The target is 2-amino-4-hydroxy-6-hydroxymethyldihydropteridine diphosphokinase.

Target sequence: MGVASRRITHLSLGSNLGDREANIRAAVDQLSTELRILQVSSIYETAPLGVVDQPQFFNIALEAETILPPLGLLTRLKEIEEQLGREPSYHWGPRVIDIDIILFGRLHQDTAELVIPHAAMMRRAFVLVPLVEIAPNEVHPVIGLSVSRLLDDVSGRETVRKVKRY

Starting binder sequence: QRRRSDAEAYRAYRRRERLFLRIARRIRRAADASGASDSDRYRAFQRYADAVFDHGNPRAVERALSRLLDEFRRQ

A model of the two together, with the target as the first chain:
């Protein structure tokens, strides 16, 4: 019998369309109906280097406790994205809100439906900078390095700036 | 039409994500067995991630993996 156990998960939220802060706050409000929000990072903005023809993102990291299994969490995150988004039909345009699972405790899963930890997190300053604010000592379960250690060498960290406290 | 092209690119990208994590455990085991430093670990995973996400073809990824595993055995 599987008794629901409480797990810690780390999410990355981003918005580059409309009122980016309001979109992020609306997503966090929706998440709080099913997750116990433990910590929320400051809001960061990524300043692109070179020529970029897209709006800049606001990004946050969020630590939450959940009883949802990983696939159940993913399903809920997609529902929130759809509820807040107005243009769900294409993947490459600006997004009202993006919500990614970065870590789910020490879980490693690489199925067609679900990839945890987030496969590209070690390469993404806009993920690592907000995450280190709330979870510097969390360890990447596959790589074996802490978030803080990954941040030390990630490319582009200087382009990620704190805009305001949550 | 554009949706089909986008969907194919998305599925290809998802396959690269799974490939990275599936094989990354082998790299981790070799690094652990050799007592690799944090810097050596970071460089190994960075090289492997670059091979997976920048090149993406199976032969390039397999060659990158072989080189990394050989390097750890020599340490």
């Amino acid at each position: 019998m599987g008794v629901a156990s409480r797990r810690i998960t780390h999410l990355s939220l981003g918005s580059n369309l409309g009122d980016r802060e309001a979109n992020i706050r609306a997503a966090v409000d929706q998440l709080s109906t099913e997750l116990r929000i433990l910590q929320v990072s400051s809001i960061y903005e990524t300043a692109p280097l070179g020529v970029v023809d897209q709006p800049q993102f606001f990004n946050i990291a969020l630590e939450a406790e959940t009883i949802l299994p990983p696939l159940g969490l993913l399903t809920r995150l997609k529902e929130i994205e759809e509820q807040l988004g107005r243009e769900p039909s294409y993947h490459w345009g600006p997004r009202v809100i993006d919500i990614d699972i970065i870590l789910f405790g020490r879980l490693h899963q690489d199925t067609a439906e679900l990839v945890i930890p987030h496969a590209a997190m070690m390469r993404r300053a806009f993920v690592l900078v907000p995450l280190v604010e709330i979870a510097p000592n969390e360890v990447h379960p596959v790589i074996g390095l802490s978030v803080s250690r990954l941040l030390d060498d990630v490319s582009g960290r200087e382009t990620v700036r704190k805009v305001k406290r949550y | 039409q554009r949706r089909r092209s986008d969907a194919e690119a998305y599925r290809a990208y998802r396959r690269r994500e799974r490939l990275f994590l599936r094989i990354a455990r082998r790299i981790r085991r070799a690094a652990d067995a050799s007592g690799a430093s944090d810097s050596d670990r970071y460089r190994a995973f960075q090289r492997y991630a670059d091979a997976v996400f920048d090149h993406g073809n199976p032969r390039a990824v397999e060659r990158a993996l072989s080189r990394l595993l050989d390097e750890f055995r020599r340490q």

Every structure and every binding outcome described here was computed; none was measured.

The first candidate placed lysine in place of Leu21, in the binder's first helix. Leu21 packed against the target's His108, Val115, Pro117 and Ala119. The candidate ranked far lower than the starting design, which therefore remained the working design. The prediction no longer settled on a reliable bound arrangement, so there were no new contacts to read. A likely reason is that lysine brought a positive charge into a largely nonpolar patch.

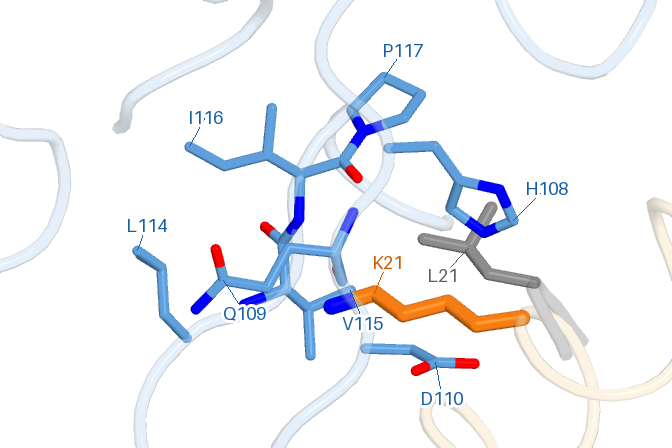
Lysine in place of the binder's Leu21, laid onto the earlier pose near the target's His108, Val115 and Pro117, with the old side chain gray, the new one orange and the target's residues blue. In every panel, a dashed line is a polar contact in that particular model; the text counts only contacts that most of the models share.

The second candidate carried serine in place of Ala49, in the binder's second helix. Ala49 packed on the target's Arg123 but had no polar group in its side chain to offer it. This candidate ranked higher and became the working design. Ser49 kept the packing and added a hydrogen bond to Arg123, which probably accounts for the predicted gain.

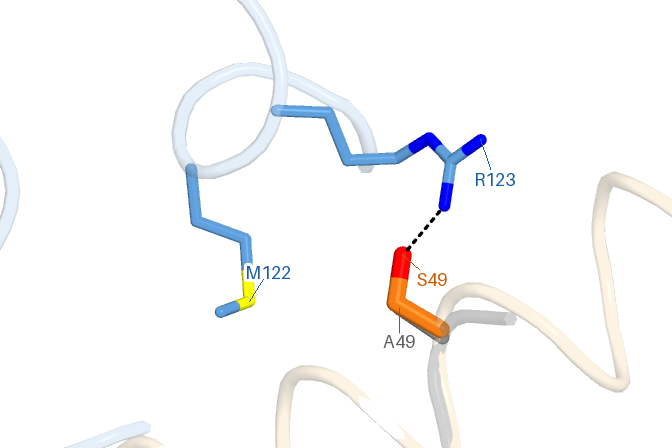
Serine in place of the binder's Ala49, beside the target's Met122 and Arg123.

Next came two mutations in helix 1: histidine in place of Arg2 and leucine in place of Glu17. Arg2 had no steady contact with the target, while Glu17 packed on the target's Val115 and Ala119. Together they were predicted to be very harmful, and the working design was kept. No dependable pose emerged. Leucine might have seemed suited to those nonpolar neighbors, so the contacts do not explain the result, nor do they show which mutation was responsible.

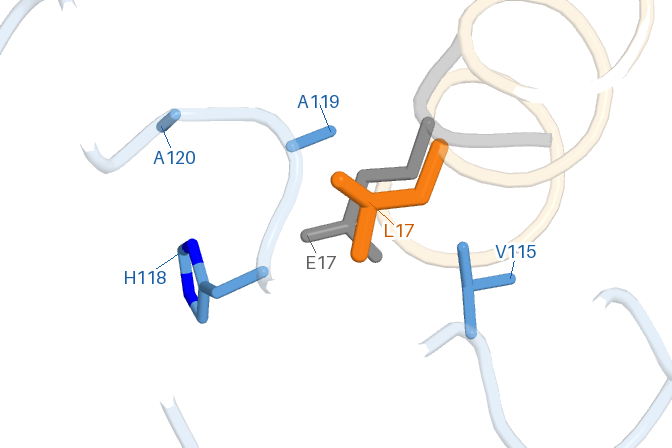
Leucine in place of the binder's Glu17, near the target's Val115, His118 and Ala119.

Another pair followed in helix 1: methionine in place of Leu21 and valine in place of Arg25. In the working design, Leu21 packed on the target's Val115, Pro117, Ala119 and Val142, and Arg25 both packed on and hydrogen-bonded to the target's His108. The pair ranked higher, and both mutations were carried forward. Met21 held all of its predecessor's contacts and also reached His108 and Asp110; Val25 kept its packing on His108 but lost the hydrogen bond. Methionine's longer nonpolar side chain may have helped, though the two effects were not separated.

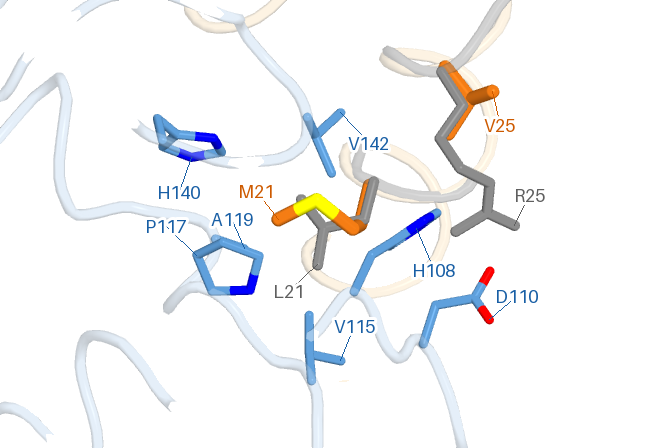
Methionine in place of the binder's Leu21 and valine in place of Arg25, near the target's His108, Val115, Pro117 and Val142.

In helix 2, phenylalanine then took the place of Gln46, and isoleucine the place of Asp50. Gln46 made only marginal contact with the target's Met122 and Asp153, whereas Asp50 formed a salt bridge with the target's Arg123. The candidate ranked about level with the working design and was not adopted. Phe46 packed on Arg123, but Ile50 hardly met it, and the binder's Ser49 and Phe53 lost their contacts with that arginine. The new aromatic packing may have offset the lost polar contacts.

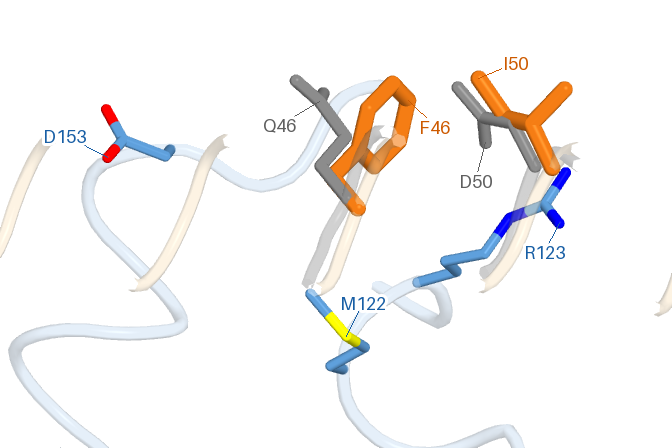
Phenylalanine in place of the binder's Gln46 and isoleucine in place of Asp50, around the target's Met122, Arg123 and Asp153.

The next candidate had leucine in place of Arg18, in helix 1, and serine in place of Asp38, in helix 2. Arg18 hydrogen-bonded to the backbone of the target's Asp110 and packed on Thr111 and Ala112; Asp38 packed on the target's Leu145. This pair ranked lower, so neither mutation was kept. Leu18 packed on Asp110, Thr111, Ala112 and Val115, and Ser38 gained a hydrogen bond to Arg149. Against that, the binder's Arg14 lost a hydrogen bond to the backbone of Glu113, and Met21 lost its packing on His108 and Asp110. Leucine's inability to replace Arg18's hydrogen bond may have contributed.

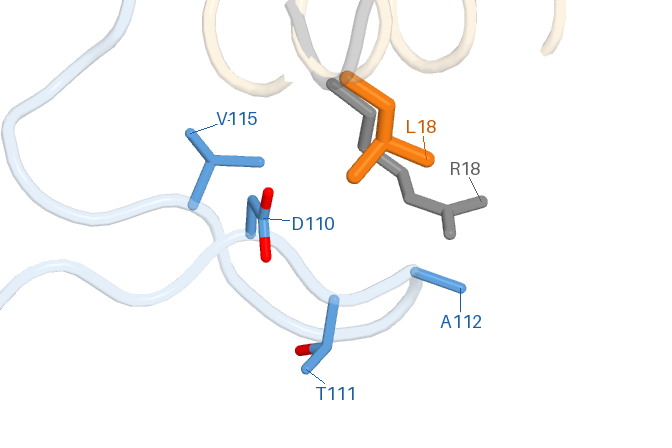
Leucine in place of the binder's Arg18, near the target's Asp110, Thr111, Ala112 and Val115.

Glycine in place of Met21 was then combined with glutamine in place of Phe53, in helix 2. Met21 packed on six target residues: His108, Asp110, Val115, Pro117, Ala119 and Val142. Phe53 packed on the target's Ala119 and Arg123. The candidate fell far below the working design, which stayed unchanged, and its placement on the target could not be trusted. The likely cause is the removal of two nonpolar side chains at once, though their shares cannot be divided.

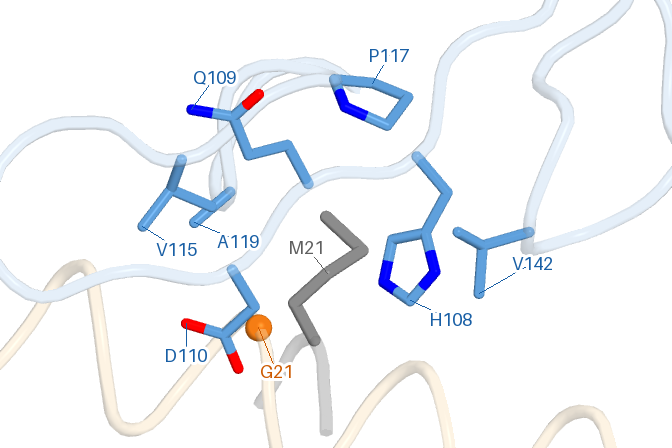
Glycine in place of the binder's Met21, near the target's His108, Val115, Pro117 and Val142.

Another candidate paired lysine in place of Arg18 with methionine in place of Phe45, in helix 2. Arg18 had the Asp110 backbone bond and the Thr111 and Ala112 packing already described; Phe45 packed on the target's Met122 and Ile143. The pair was predicted to be strongly harmful and was set aside. With no steady pose, the contacts give no explanation. Both mutations were mild in character, one keeping the charge and the other staying nonpolar, and they were not tested apart.

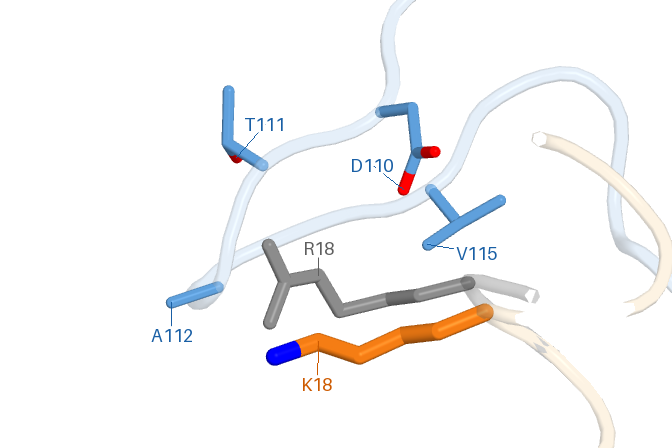
Lysine in place of the binder's Arg18, near the target's Asp110, Thr111, Ala112 and Val115.

Near the start of helix 1, glutamate was put in place of Arg3, which only grazed the target's Pro88. The mutation was predicted to be harmless, ranking about even, and the working design did not change. Glu3 made no steady contact. Elsewhere, Arg18 gained packing on Asp110 while Met21 lost packing on His108. Reversing the charge probably mattered little because this position lies at the margin of the interface.

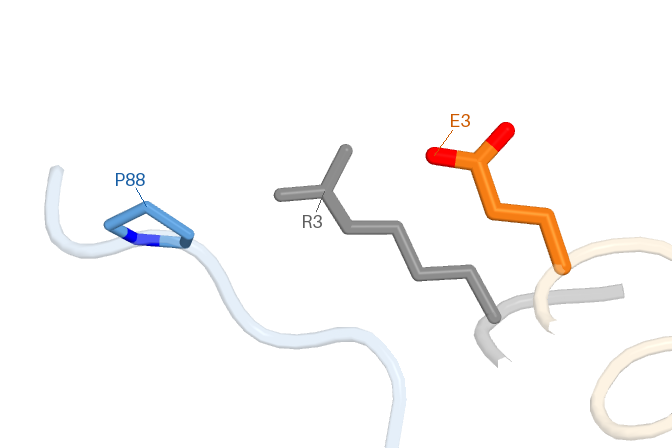
Glutamate in place of the binder's Arg3, beside the target's Pro88.

Back in helix 1, aspartate replaced Glu17 and isoleucine replaced Ala24. Glu17 now packed on the target's Ala119 only, and Ala24 lightly touched Val142. The candidate ranked far lower and was dropped. It had no reliable pose, so it is unclear whether the shorter acid, the bulkier nonpolar side chain or both did the damage.

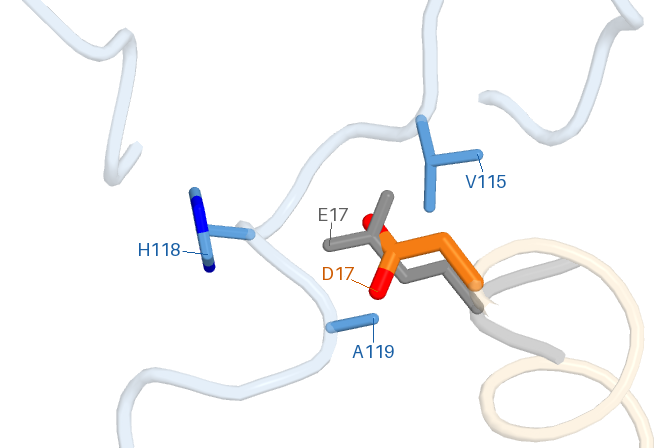
Aspartate in place of the binder's Glu17, near the target's Val115, His118 and Ala119.

Tyrosine in place of Val25 was next joined to phenylalanine in place of Arg28, also in helix 1. Val25 packed on the target's His108. Arg28 hydrogen-bonded to the backbone of Pro141 and Val142 and packed on Ile143. Together the mutations were predicted to be severely harmful, and the working design stood. The complex lost its well-defined pose. One plausible factor is that phenylalanine cannot supply Arg28's hydrogen bonds, but two large aromatic groups arrived together.

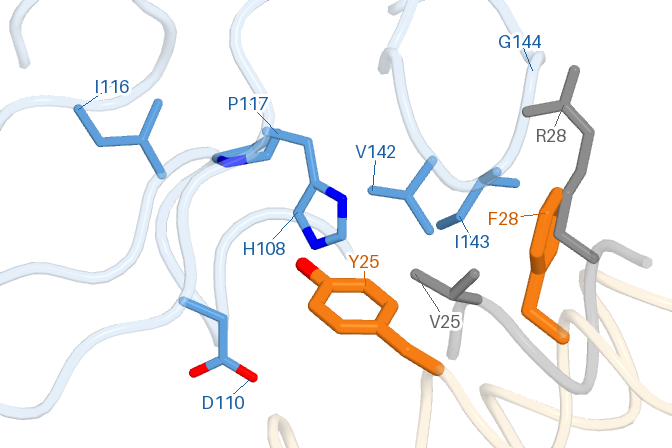
Tyrosine in place of the binder's Val25 and phenylalanine in place of Arg28, near the target's His108, Val142 and Ile143.

A single mutation then put glutamate in place of Tyr42, in helix 2. Tyr42 packed on the target's Met122, Leu145, Leu150 and Asp153, and hydrogen-bonded to the backbone of Asp153. The candidate ranked far lower and was rejected, with no credible pose. Glutamate probably failed here because it swapped an aromatic ring for a negative charge among nonpolar residues and close to Asp153.

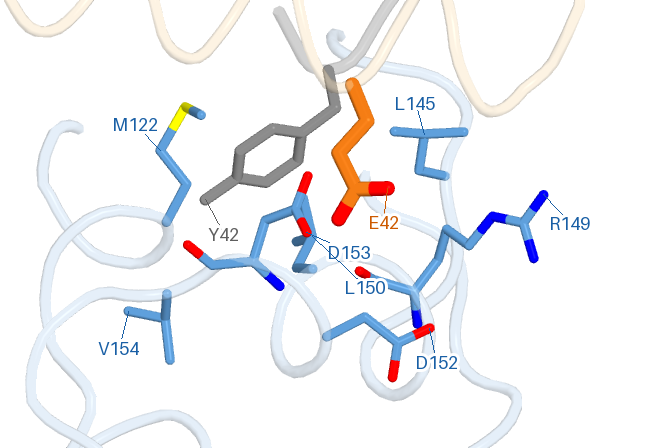
Glutamate in place of the binder's Tyr42, near the target's Met122, Leu145, Leu150 and Asp153.

The following candidate combined serine in place of Glu17, in helix 1, with aspartate in place of Ser39, in helix 2. Glu17 packed on the target's Ala119, and Ser39 just brushed Arg149. The pair was predicted to be helpful, and both mutations entered the working design. Ser17 packed on Val115, Asp39 formed a salt bridge with Arg149, and the binder's Tyr42 also packed on that arginine. Met21 lost its packing on His108 and Asp110. The new pairing of opposite charges is a likely contributor, although serine's share is unknown.

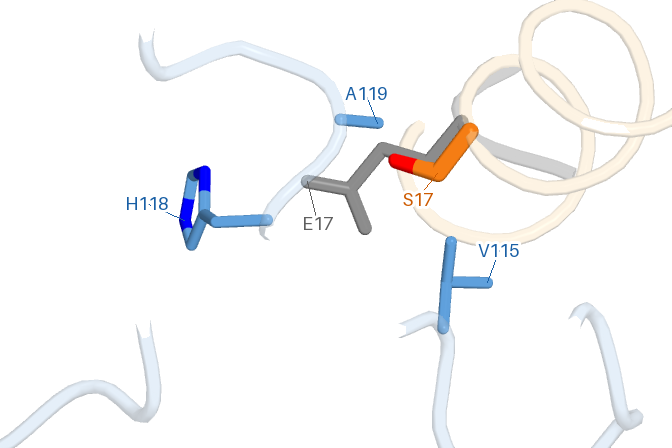
Serine in place of the binder's Glu17, near the target's Val115, His118 and Ala119.

Asparagine in place of Arg22 and lysine in place of Arg28 came next, both in helix 1. Arg22 slightly touched the target's Asp110; Arg28 hydrogen-bonded to the backbone of Pro141 and Val142 and packed on Val142 and Ile143. The candidate ranked lower, leaving the working design in place. Asn22 gained a hydrogen bond to Asp110, and Phe45 gained packing on Val142, but Lys28 kept only its packing on Val142. The loss of Arg28's backbone bonds may have outweighed those gains.

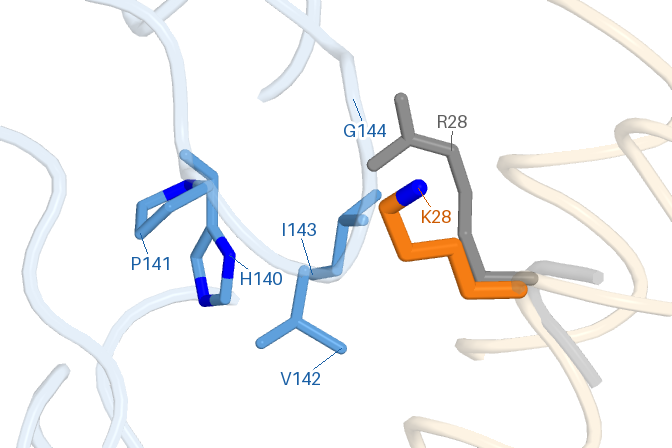
Lysine in place of the binder's Arg28, near the target's Pro141, Val142 and Ile143.

In the same helix, lysine was tried in place of Arg14 together with arginine in place of Met21. Arg14 hydrogen-bonded to the backbone of the target's Ala112, and Met21 packed on Val115, Pro117, Ala119 and Val142. The pair ranked far lower and was not kept. Lys14 preserved its hydrogen bond and added packing on Val115. Arg21 gained a hydrogen bond to His108 and packing on Asp110, but gave up all four of Met21's contacts. That loss of nonpolar packing is the likeliest cause.

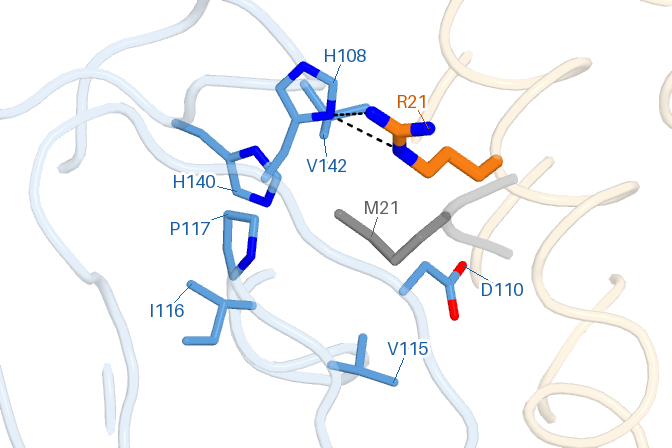
Arginine in place of the binder's Met21, near the target's His108, Val115, Pro117 and Val142.

Position 49 was revisited alone, with glutamate in place of Ser49, which packed on and hydrogen-bonded to the target's Arg123. The mutation was predicted to be very harmful, and Ser49 remained. Yet Glu49 formed a salt bridge with Arg123 and packed on both it and Met122; the only listed loss was Phe20's packing on Ala119. These contacts do not account for so large a drop.

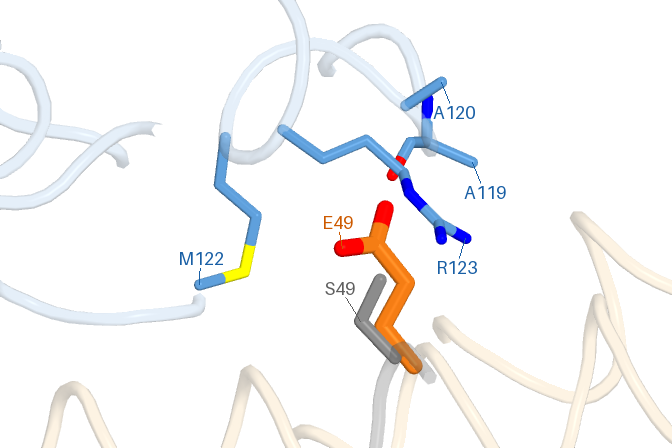
Glutamate in place of the binder's Ser49, near the target's Ala119, Met122 and Arg123.

Glutamine in place of Arg2 was then tested with tyrosine in place of Val25. Arg2 scarcely met the target's Trp92, while Val25 packed on His108. The candidate ranked about the same, and the working design was retained. Gln2 had no steady contact, and Tyr25 only skimmed His108 and Val142, but the binder's Tyr10 gained packing on His91. That gain may have balanced the weaker contact at position 25.

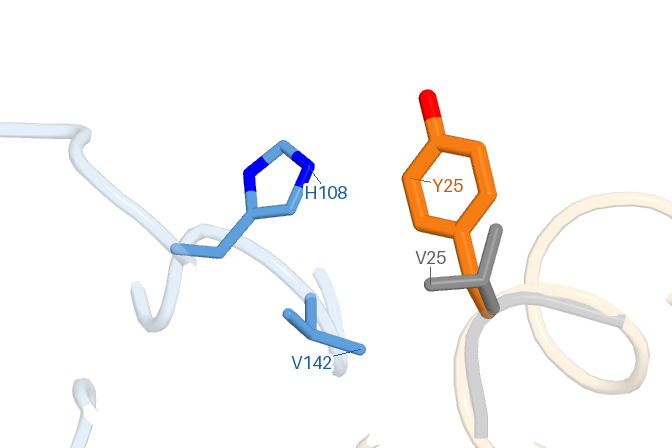
Tyrosine in place of the binder's Val25, near the target's His108 and Val142.

A further candidate had serine in place of Val25 and glutamine in place of Arg28. Val25 packed on the target's His108; Arg28 held its backbone hydrogen bonds to Pro141 and Val142 and packed on Val142 and Ile143. The pair ranked lower and was not adopted. Gln28 kept the hydrogen bonds but lost Ile143, and Ser25 had only slight contact with His108 and Val142. New backbone hydrogen bonds from Met21 to His108 and from Arg22 to Asp110 did not rescue the ranking. Reduced nonpolar packing is a reasonable explanation.

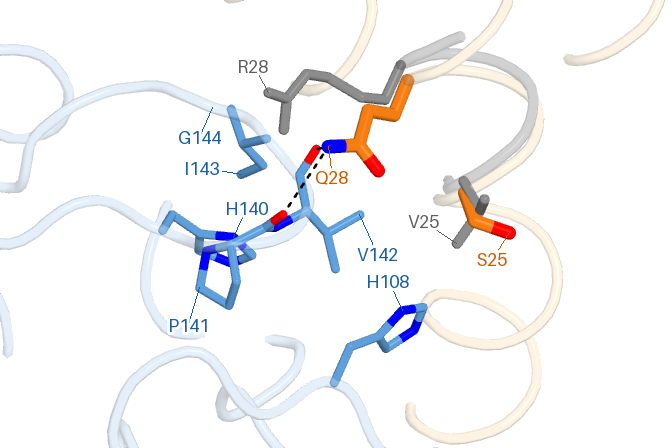
Serine in place of the binder's Val25 and glutamine in place of Arg28, near the target's His108, Val142 and Ile143.

The best design overall was thus the one with serine at 17, methionine at 21, valine at 25, aspartate at 39 and serine at 49. It ranked far higher than the starting design.

Final binder sequence: QRRRSDAEAYRAYRRRSRLFMRIAVRIRRAADASGASDDDRYRAFQRYSDAVFDHGNPRAVERALSRLLDEFRRQ

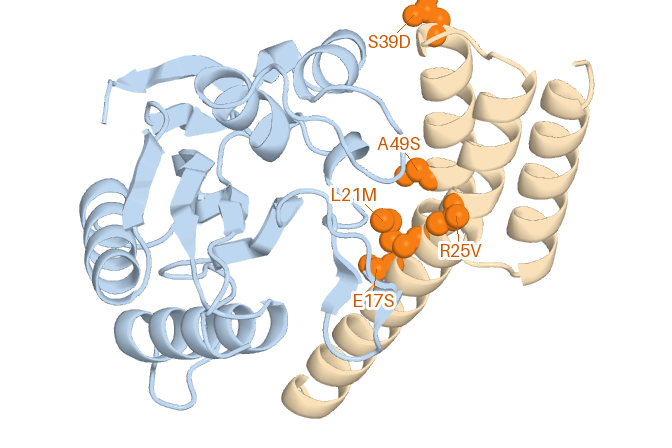
The whole final complex, with the target pale blue, the binder pale orange and the side chains that differ from the start shown as orange spheres.

For this target, the predictions favor a nonpolar side chain at binder position 21, facing Val115, Pro117, Ala119 and Val142. Methionine came with a gain, lysine alone failed, and arginine and glycine fared badly in pairs. Position 42 favors tyrosine among Met122, Leu145 and Leu150; glutamate alone was very harmful there. Phe45 and Phe53 also supply nonpolar contacts, but their replacements were tested only alongside other mutations.

Around the target's Arg123, a small polar serine at 49 is favored over alanine and glutamate, each compared singly. Asp50 and Asp54 also pair with this arginine, though losing Asp50 was tolerated when Phe46 was added. Aspartate at 39 looks promising opposite Arg149, with the caution that it arrived together with Ser17.

Arginine is the best-supported choice at 18 and 28, where it reaches the target's backbone; every substitute ranked lower, always within a pair. Valine at 25 suits His108, while tyrosine there gave mixed results. The main things to avoid are charge at 21 or 42 and the assumption that one new salt bridge guarantees a better design.